The target is a DUF3788 family protein from Blautia, possibly a single domain of it.

Target sequence: MQVYFITLVVIGRKEMREAELLIPLCSDYVQTVFKNTKVGNGQKWLMIEGRDREILQDVFSLLQLRIGK

Starting nanobody, numbered sequentially along the chain: EVQLVESGGGLVQPGGSLRLSCAASGRTSGIYKMGWFRQAPGKGRELVASINPRSGSTYYPDSVEGRFTISRDNAKRMVYLQMNSLRAEDTAVYYCAALRQDRGGYTSMYWGQGTQVTVSS

All structures and effects described here come from computational prediction, and none has been measured.

The first variant is P53I, at a CDR2 proline with no stable contact with the target. The modelled interaction is essentially unchanged. Isoleucine finds no partner either, and the starting design remains the template.

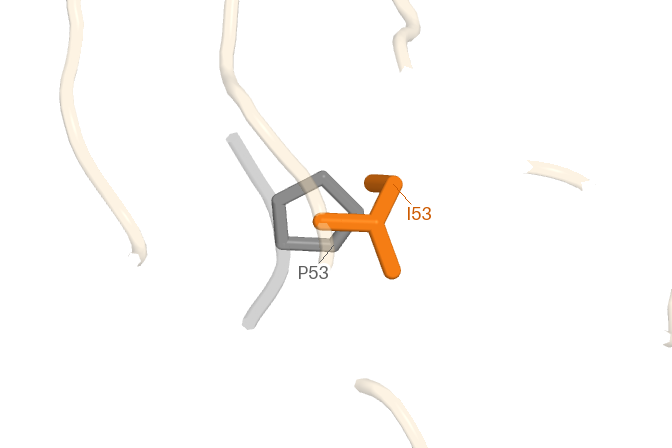
P53I with no target residue near enough to draw; close-ups show old side chains in gray, new ones in orange and target residues in blue. The close-ups each come from a single predicted structure, whose polar contacts are dashed; the description keeps to bonds found in a majority of the models.

T107V alters a CDR3 threonine that rests against the target's Ser61. This variant outperforms in silico and becomes the template. Valine keeps that contact, and its backbone gains a hydrogen bond to the target's Gln64. Similar in shape to threonine but nonpolar, it may seat the loop a little differently.

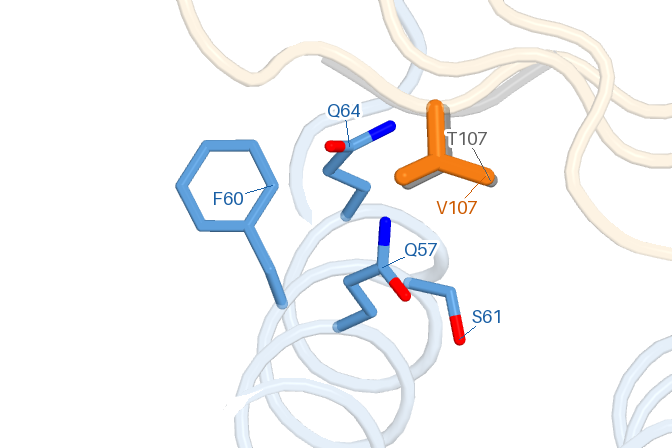
T107V with target residues Gln57, Phe60, Ser61 and Gln64.

Y106R replaces a CDR3 tyrosine lying against the target's Gln64. The prediction is about level, so the template stays. Arginine makes the same contact, suggesting that an aromatic ring is unnecessary here.

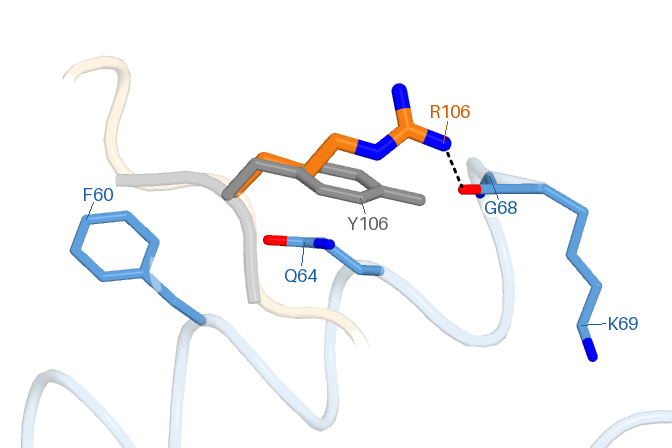
Y106R with target residues Phe60, Gln64, Gly68 and Lys69.

K33Y changes a CDR1 lysine that touches the target's Leu25, hydrogen-bonds to its backbone and forms a salt bridge with the target's Glu54. The mutation is predicted to diminish binding sharply, and no reliable pose emerges. Tyrosine lacks the positive charge and flexibility that probably let lysine serve both partners.

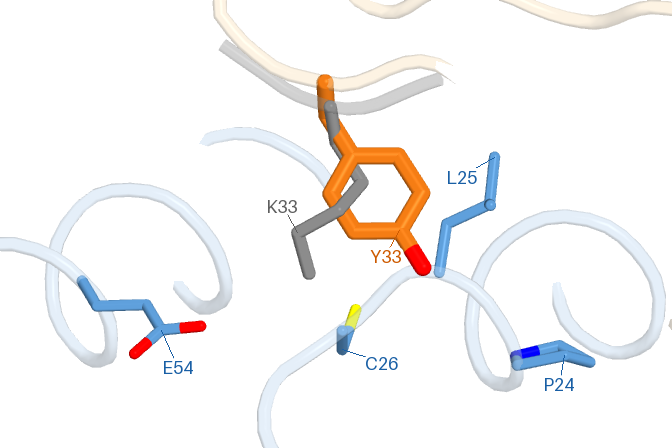
K33Y overlaid on the template's pose, near target residues Leu25 and Glu54.

G35N adds a side chain at a CDR1 glycine that just grazes the target's Leu25. The variant falls far behind in the prediction, and its placement is uncertain. There may be little room for a polar group beside that leucine.

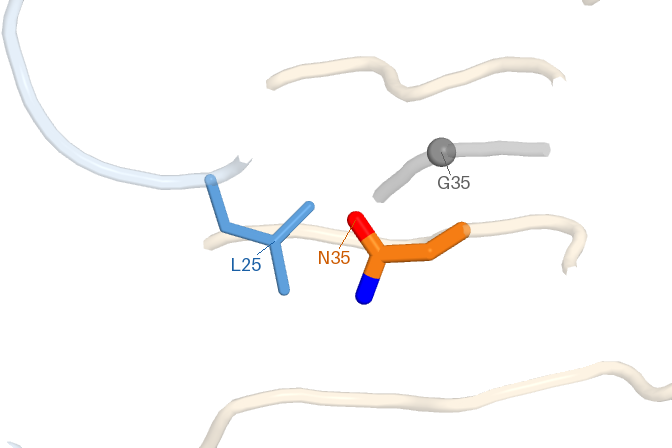
G35N with target residue Leu25.

Next comes Y32L+S50A+Y59W+Y106S. The binder's Tyr32 and Tyr106 lie against the target's Gln57 and Gln64, respectively; in CDR2, Ser50 brushes the target's Pro24 and Leu25, and Tyr59 its Gln31. The modelled interaction gets much weaker. No dependable complex is predicted, and the loss cannot be assigned to one mutation.

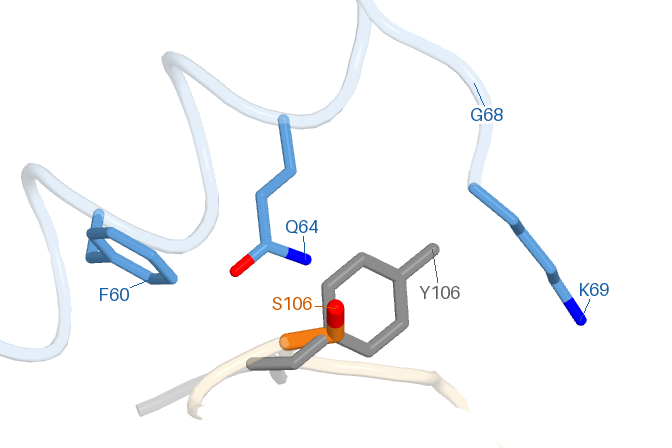
Y106S overlaid on the template's pose, near target residues Phe60 and Gln64.

Y32F+K33R+G35A+Y106I changes residues that meet the target at Gln57 (Tyr32), Leu25 and Glu54 (Lys33), the edge of Leu25 (Gly35) and Gln64 (Tyr106). This is expected to be a much weaker binder. Yet the CDR1 contacts survive, and Arg33 adds a salt bridge to the target's Asp58. Ile106 only skims the target's Gln64, while Val107 loses its backbone bond to that residue and gains contact with the target's Phe60. CDR3 may have shifted, but these changes hardly explain so large a drop.

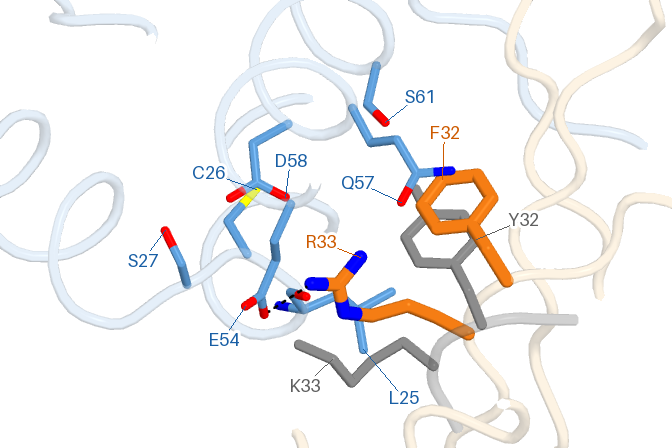
K33R and Y32F with target residues Leu25, Glu54, Gln57 and Asp58.

K33L+M34V+Q101S replaces the salt-bridging Lys33, its neighbor Met34, which grazes the target's Leu25, and CDR3's Gln101, which lies against and hydrogen-bonds to the target's Gln57. It underperforms badly in silico, with no trustworthy pose. Leucine cannot form a salt bridge and serine has less reach than glutamine, so either could contribute.

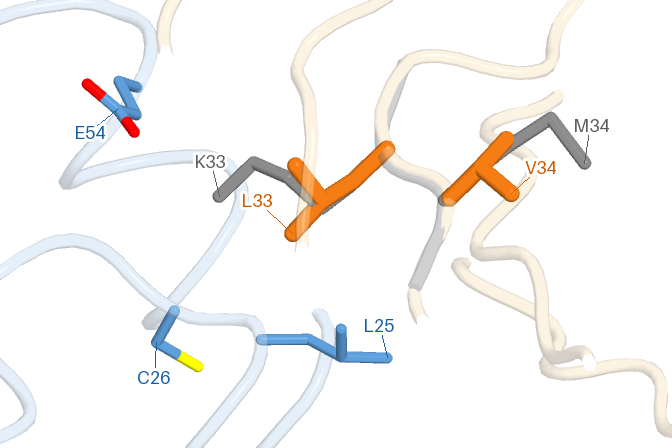
K33L and M34V overlaid on the template's pose, near target residues Leu25 and Glu54.

In S50A+Y106R+V107L, the outgoing serine brushes the target's Pro24 and Leu25, the tyrosine meets its Gln64, and the valine contacts its Ser61 and Gln64. Predicted binding drops steeply, and the pose is unresolved. Since Y106R alone is neutral, suspicion falls on the other two mutations.

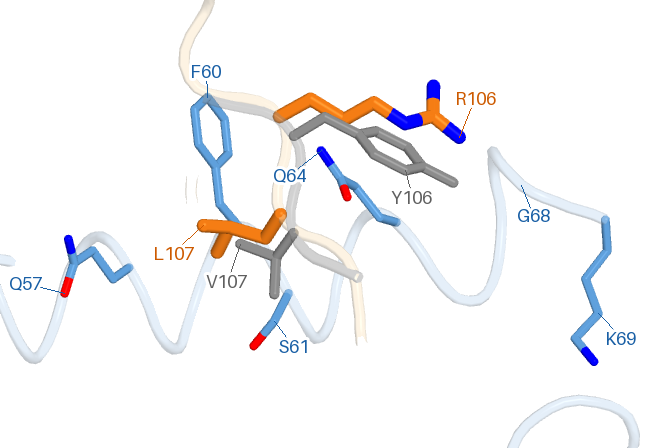
V107L and Y106R with target residues Phe60, Ser61 and Gln64.

Y106L again replaces the tyrosine beside the target's Gln64. The variant comes out roughly even, and the template is retained. Leucine preserves the contact, so this position appears to accept quite different chemistries.

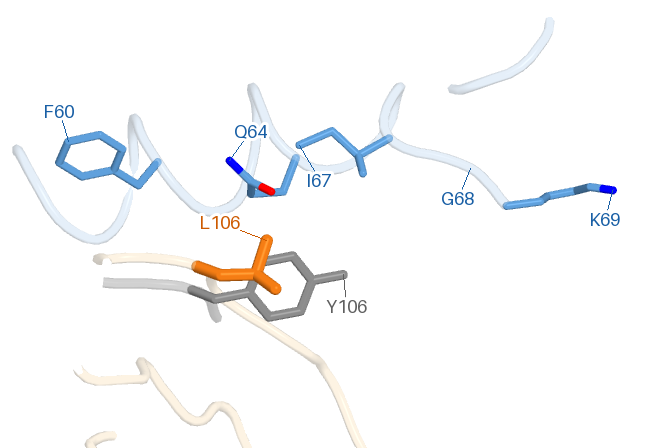
Y106L with target residues Phe60, Gln64 and Ile67.

V107L by itself lengthens the residue that sits on the target's Ser61 and bonds through its backbone to the target's Gln64. The modelled interaction weakens greatly, leaving no convincing pose. Leucine branches farther from the backbone than valine or threonine and probably fits poorly against the target helix. This mutation could suffice to explain the S50A+Y106R+V107L result.

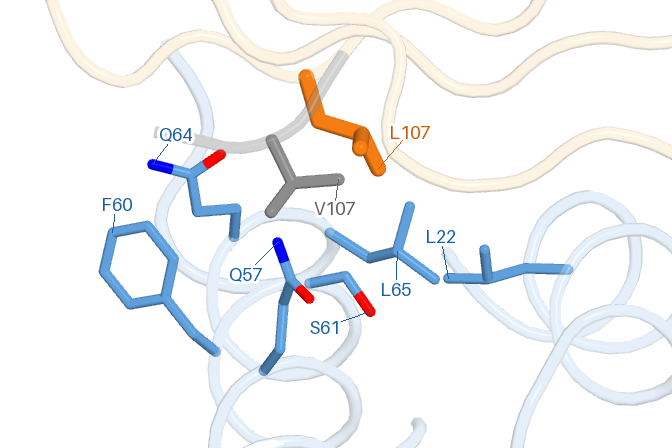
V107L with target residues Gln57, Phe60, Ser61 and Gln64.

R54D+S57Y+V107T+M109W spans CDR2 and CDR3. The binder's Arg54 is near a like charge, the target's Arg53, and its Ser57 has no stable partner. Val107 contacts the target's Ser61 and Gln64, and Met109 its Leu22 and Leu25. The combination comes out far behind in the prediction.

Asp54 finds no partner, Tyr57 grazes the target's Asp28, and Thr107 keeps only the Ser61 contact. Trp109 lies on the target's Leu21 and Leu22, while framework Trp111 loses Leu21. New polar links form from the binder's Lys33, Asn52 and Gln101 to the target's Asp58, Glu54 and Gln57, respectively. Disturbed packing on the leucines may outweigh them, though no mutation is isolated.

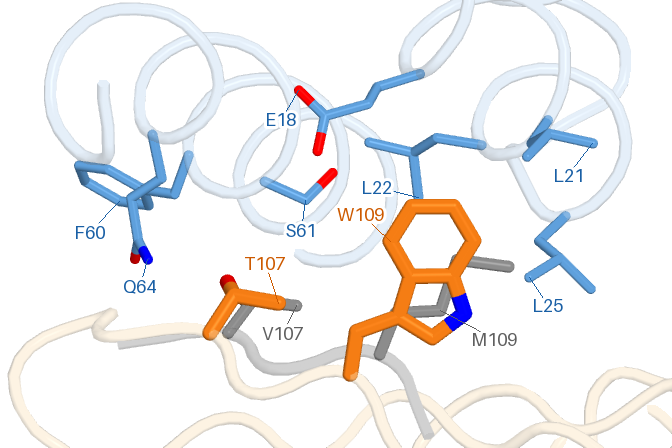
V107T and M109W with target residues Leu21, Leu22, Leu25 and Ser61.

Y32Q+K33W+Y106Q removes the tyrosines on the target's Gln57 and Gln64, along with the lysine linking its Leu25 and Glu54. A far weaker binder is expected, and no pose is well supported. As with K33Y, losing the charge to a bulky ring is a plausible cause.

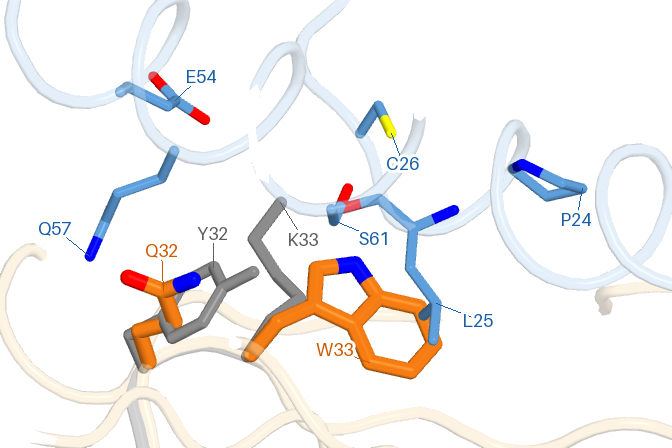
K33W and Y32Q overlaid on the template's pose, near target residues Leu25, Glu54 and Gln57.

K33R+Y106G+V107T+S108D changes that same lysine, the two residues facing the target's Ser61 and Gln64, and a CDR3 serine with no regular contact. The variant underperforms in silico. Arg33 reproduces lysine's contacts, and Asp108 forms a salt bridge with the target's Lys69. However, Gly106 scarcely reaches the target's Gln64 and Thr107 lacks the backbone bond to it, so a looser CDR3 may be responsible.

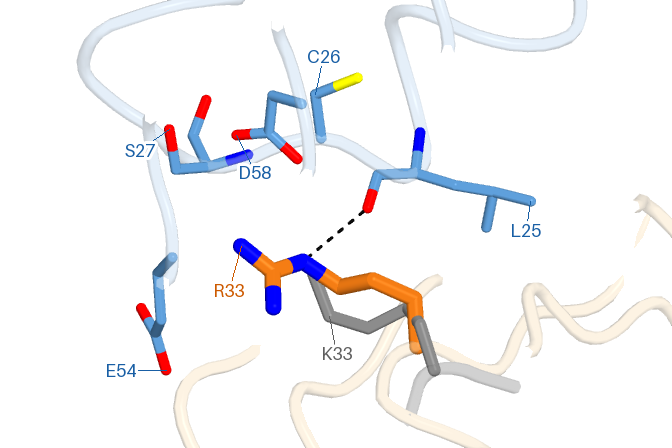
K33R with target residues Leu25, Glu54 and Asp58.

G35Q+S50P+L99I alters three residues around the target's Leu25. Gly35 and Ser50 touch it lightly, while CDR3's Leu99 presses on both it and the target's Leu22. The set is predicted to diminish binding severely, with no credible pose. Glutamine may crowd the site, proline may distort its strand, and isoleucine reshapes a hydrophobic contact; their effects cannot be separated.

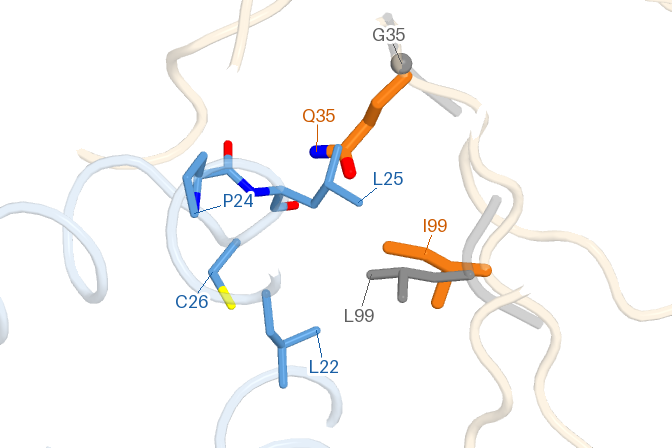
L99I and G35Q overlaid on the template's pose, near target residues Leu22 and Leu25.

In Y59A+G105Y+Y106R+V107T, Tyr59 starts out brushing the target's Gln31, and CDR3's Gly105 its Phe60 and Gln64. Tyr106 and Val107 supply the contacts with the target's Gln64 and Ser61. This variant comes out ahead in the prediction and takes over as the template.

Tyr105 now lies against the target's Phe60, Ala59 has no partner, and Arg106 only grazes the target's Gln64. Thr107 keeps both of valine's contacts, so the backbone bond does not require valine. Framework Leu47 also reaches the target's Leu25, and Gln101 bonds to the backbone of the target's Gln57. The new aromatic pairing is an attractive explanation, but it is not tested alone.

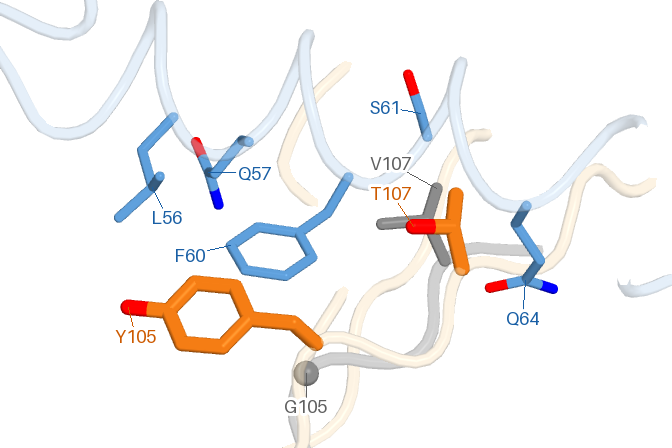
V107T and G105Y with target residues Phe60, Ser61 and Gln64.

S55T+A59L+G104Y changes two CDR2 residues and one in CDR3, none in steady contact with the target. It is predicted to boost binding, and all three mutations enter the template. Only Leu59 gains partners, the target's Ser27 and Asp28. Elsewhere, the binder's Tyr32 and Gln101 hydrogen-bond to the target's Ser61, and its Arg54 settles against the target's Arg53. Leucine may fill space at the interface rim, although the other mutations could help indirectly.

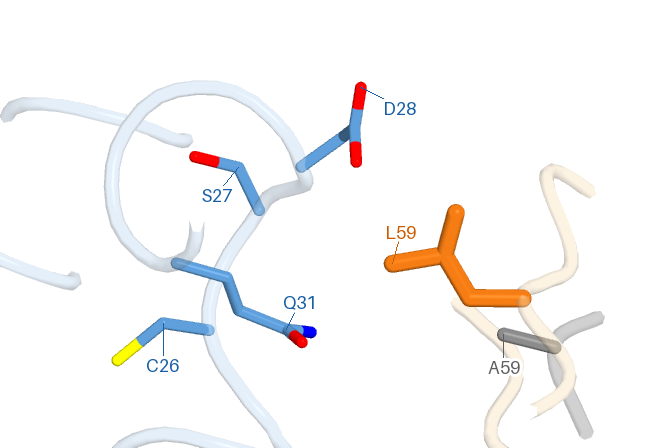
A59L with target residues Ser27, Asp28 and Gln31.

S50D puts a charge where serine lightly touches the target's Pro24 and Leu25. The modelled interaction gets far weaker. Asp50 presses against that leucine, while the binder's Leu47 loses contact with it and Arg54 no longer rests on the target's Arg53. Burying a carboxylate against a nonpolar surface is probably costly.

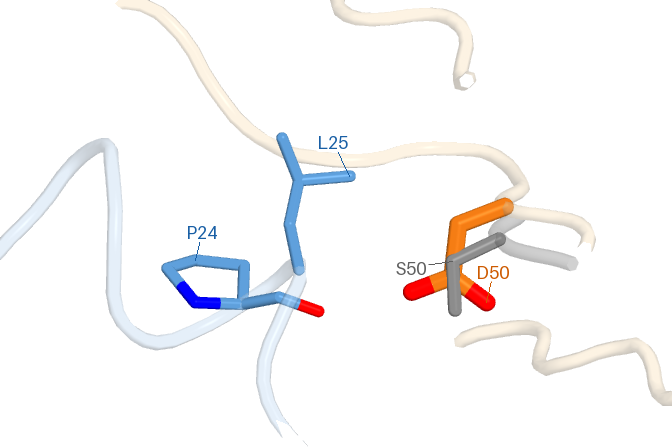
S50D with target residues Pro24 and Leu25.

S50Q+A97L+L99R enlarges Ser50 and CDR3's Ala97, both at the edge of the target's Leu25, and replaces Leu99, which covers the target's Leu22 and Leu25. It underperforms heavily in silico and cannot be placed reliably. Crowding and a charge on the hydrophobic patch are both likely contributors.

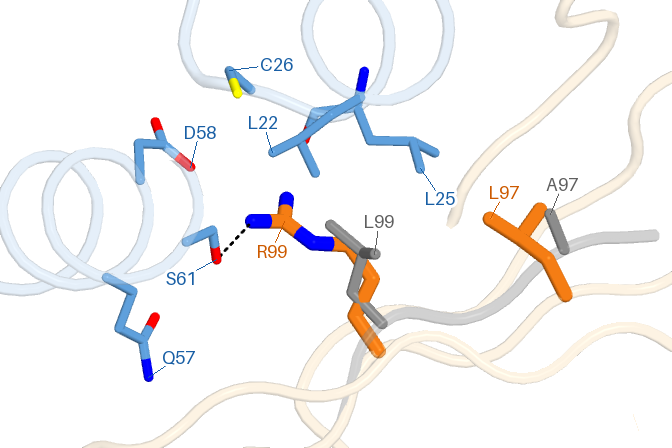
L99R and A97L with target residues Leu22, Leu25 and Asp58.

The best design overall is the template reached with S55T+A59L+G104Y. Relative to the start it carries S55T+Y59L+G104Y+G105Y+Y106R, with position 107 back to threonine. It is expected to be a far stronger binder than the starting nanobody, and its interface is predicted with confidence.

Final sequence: EVQLVESGGGLVQPGGSLRLSCAASGRTSGIYKMGWFRQAPGKGRELVASINPRTGSTLYPDSVEGRFTISRDNAKRMVYLQMNSLRAEDTAVYYCAALRQDRYYRTSMYWGQGTQVTVSS

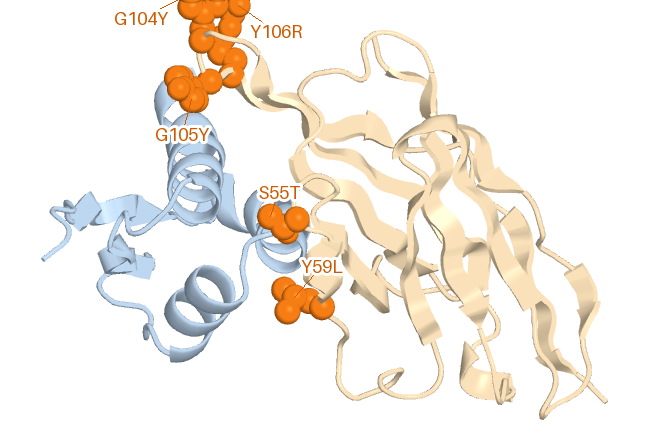
The final complex, with the target in pale blue, the binder in pale orange and side chains that differ from the start as orange spheres.

The predictions favor a binder that covers the target's Leu21, Leu22, Pro24 and Leu25 with nonpolar side chains, here Phe37, Leu47, Leu99, Met109 and Trp111. Beside this patch, they favor keeping the binder's Gly35 and Ser50 small, and retaining Lys33 to link the target's Leu25 backbone and Glu54. Arginine can make lysine's contacts, but appears only in combinations that underperform.

Along the target helix bearing Gln57, Phe60, Ser61 and Gln64, the preferred design uses hydrogen-bonding Tyr32 and Gln101, an aromatic ring at 105, and a compact, branched threonine at 107, where valine also serves. Leucine at binder position 59 is part of the best combination, while 53 and 106 tolerate the single substitutions tried. The predictions argue against uncharged replacements for Lys33, leucine at 107, and added bulk or charge around the target's Leu25.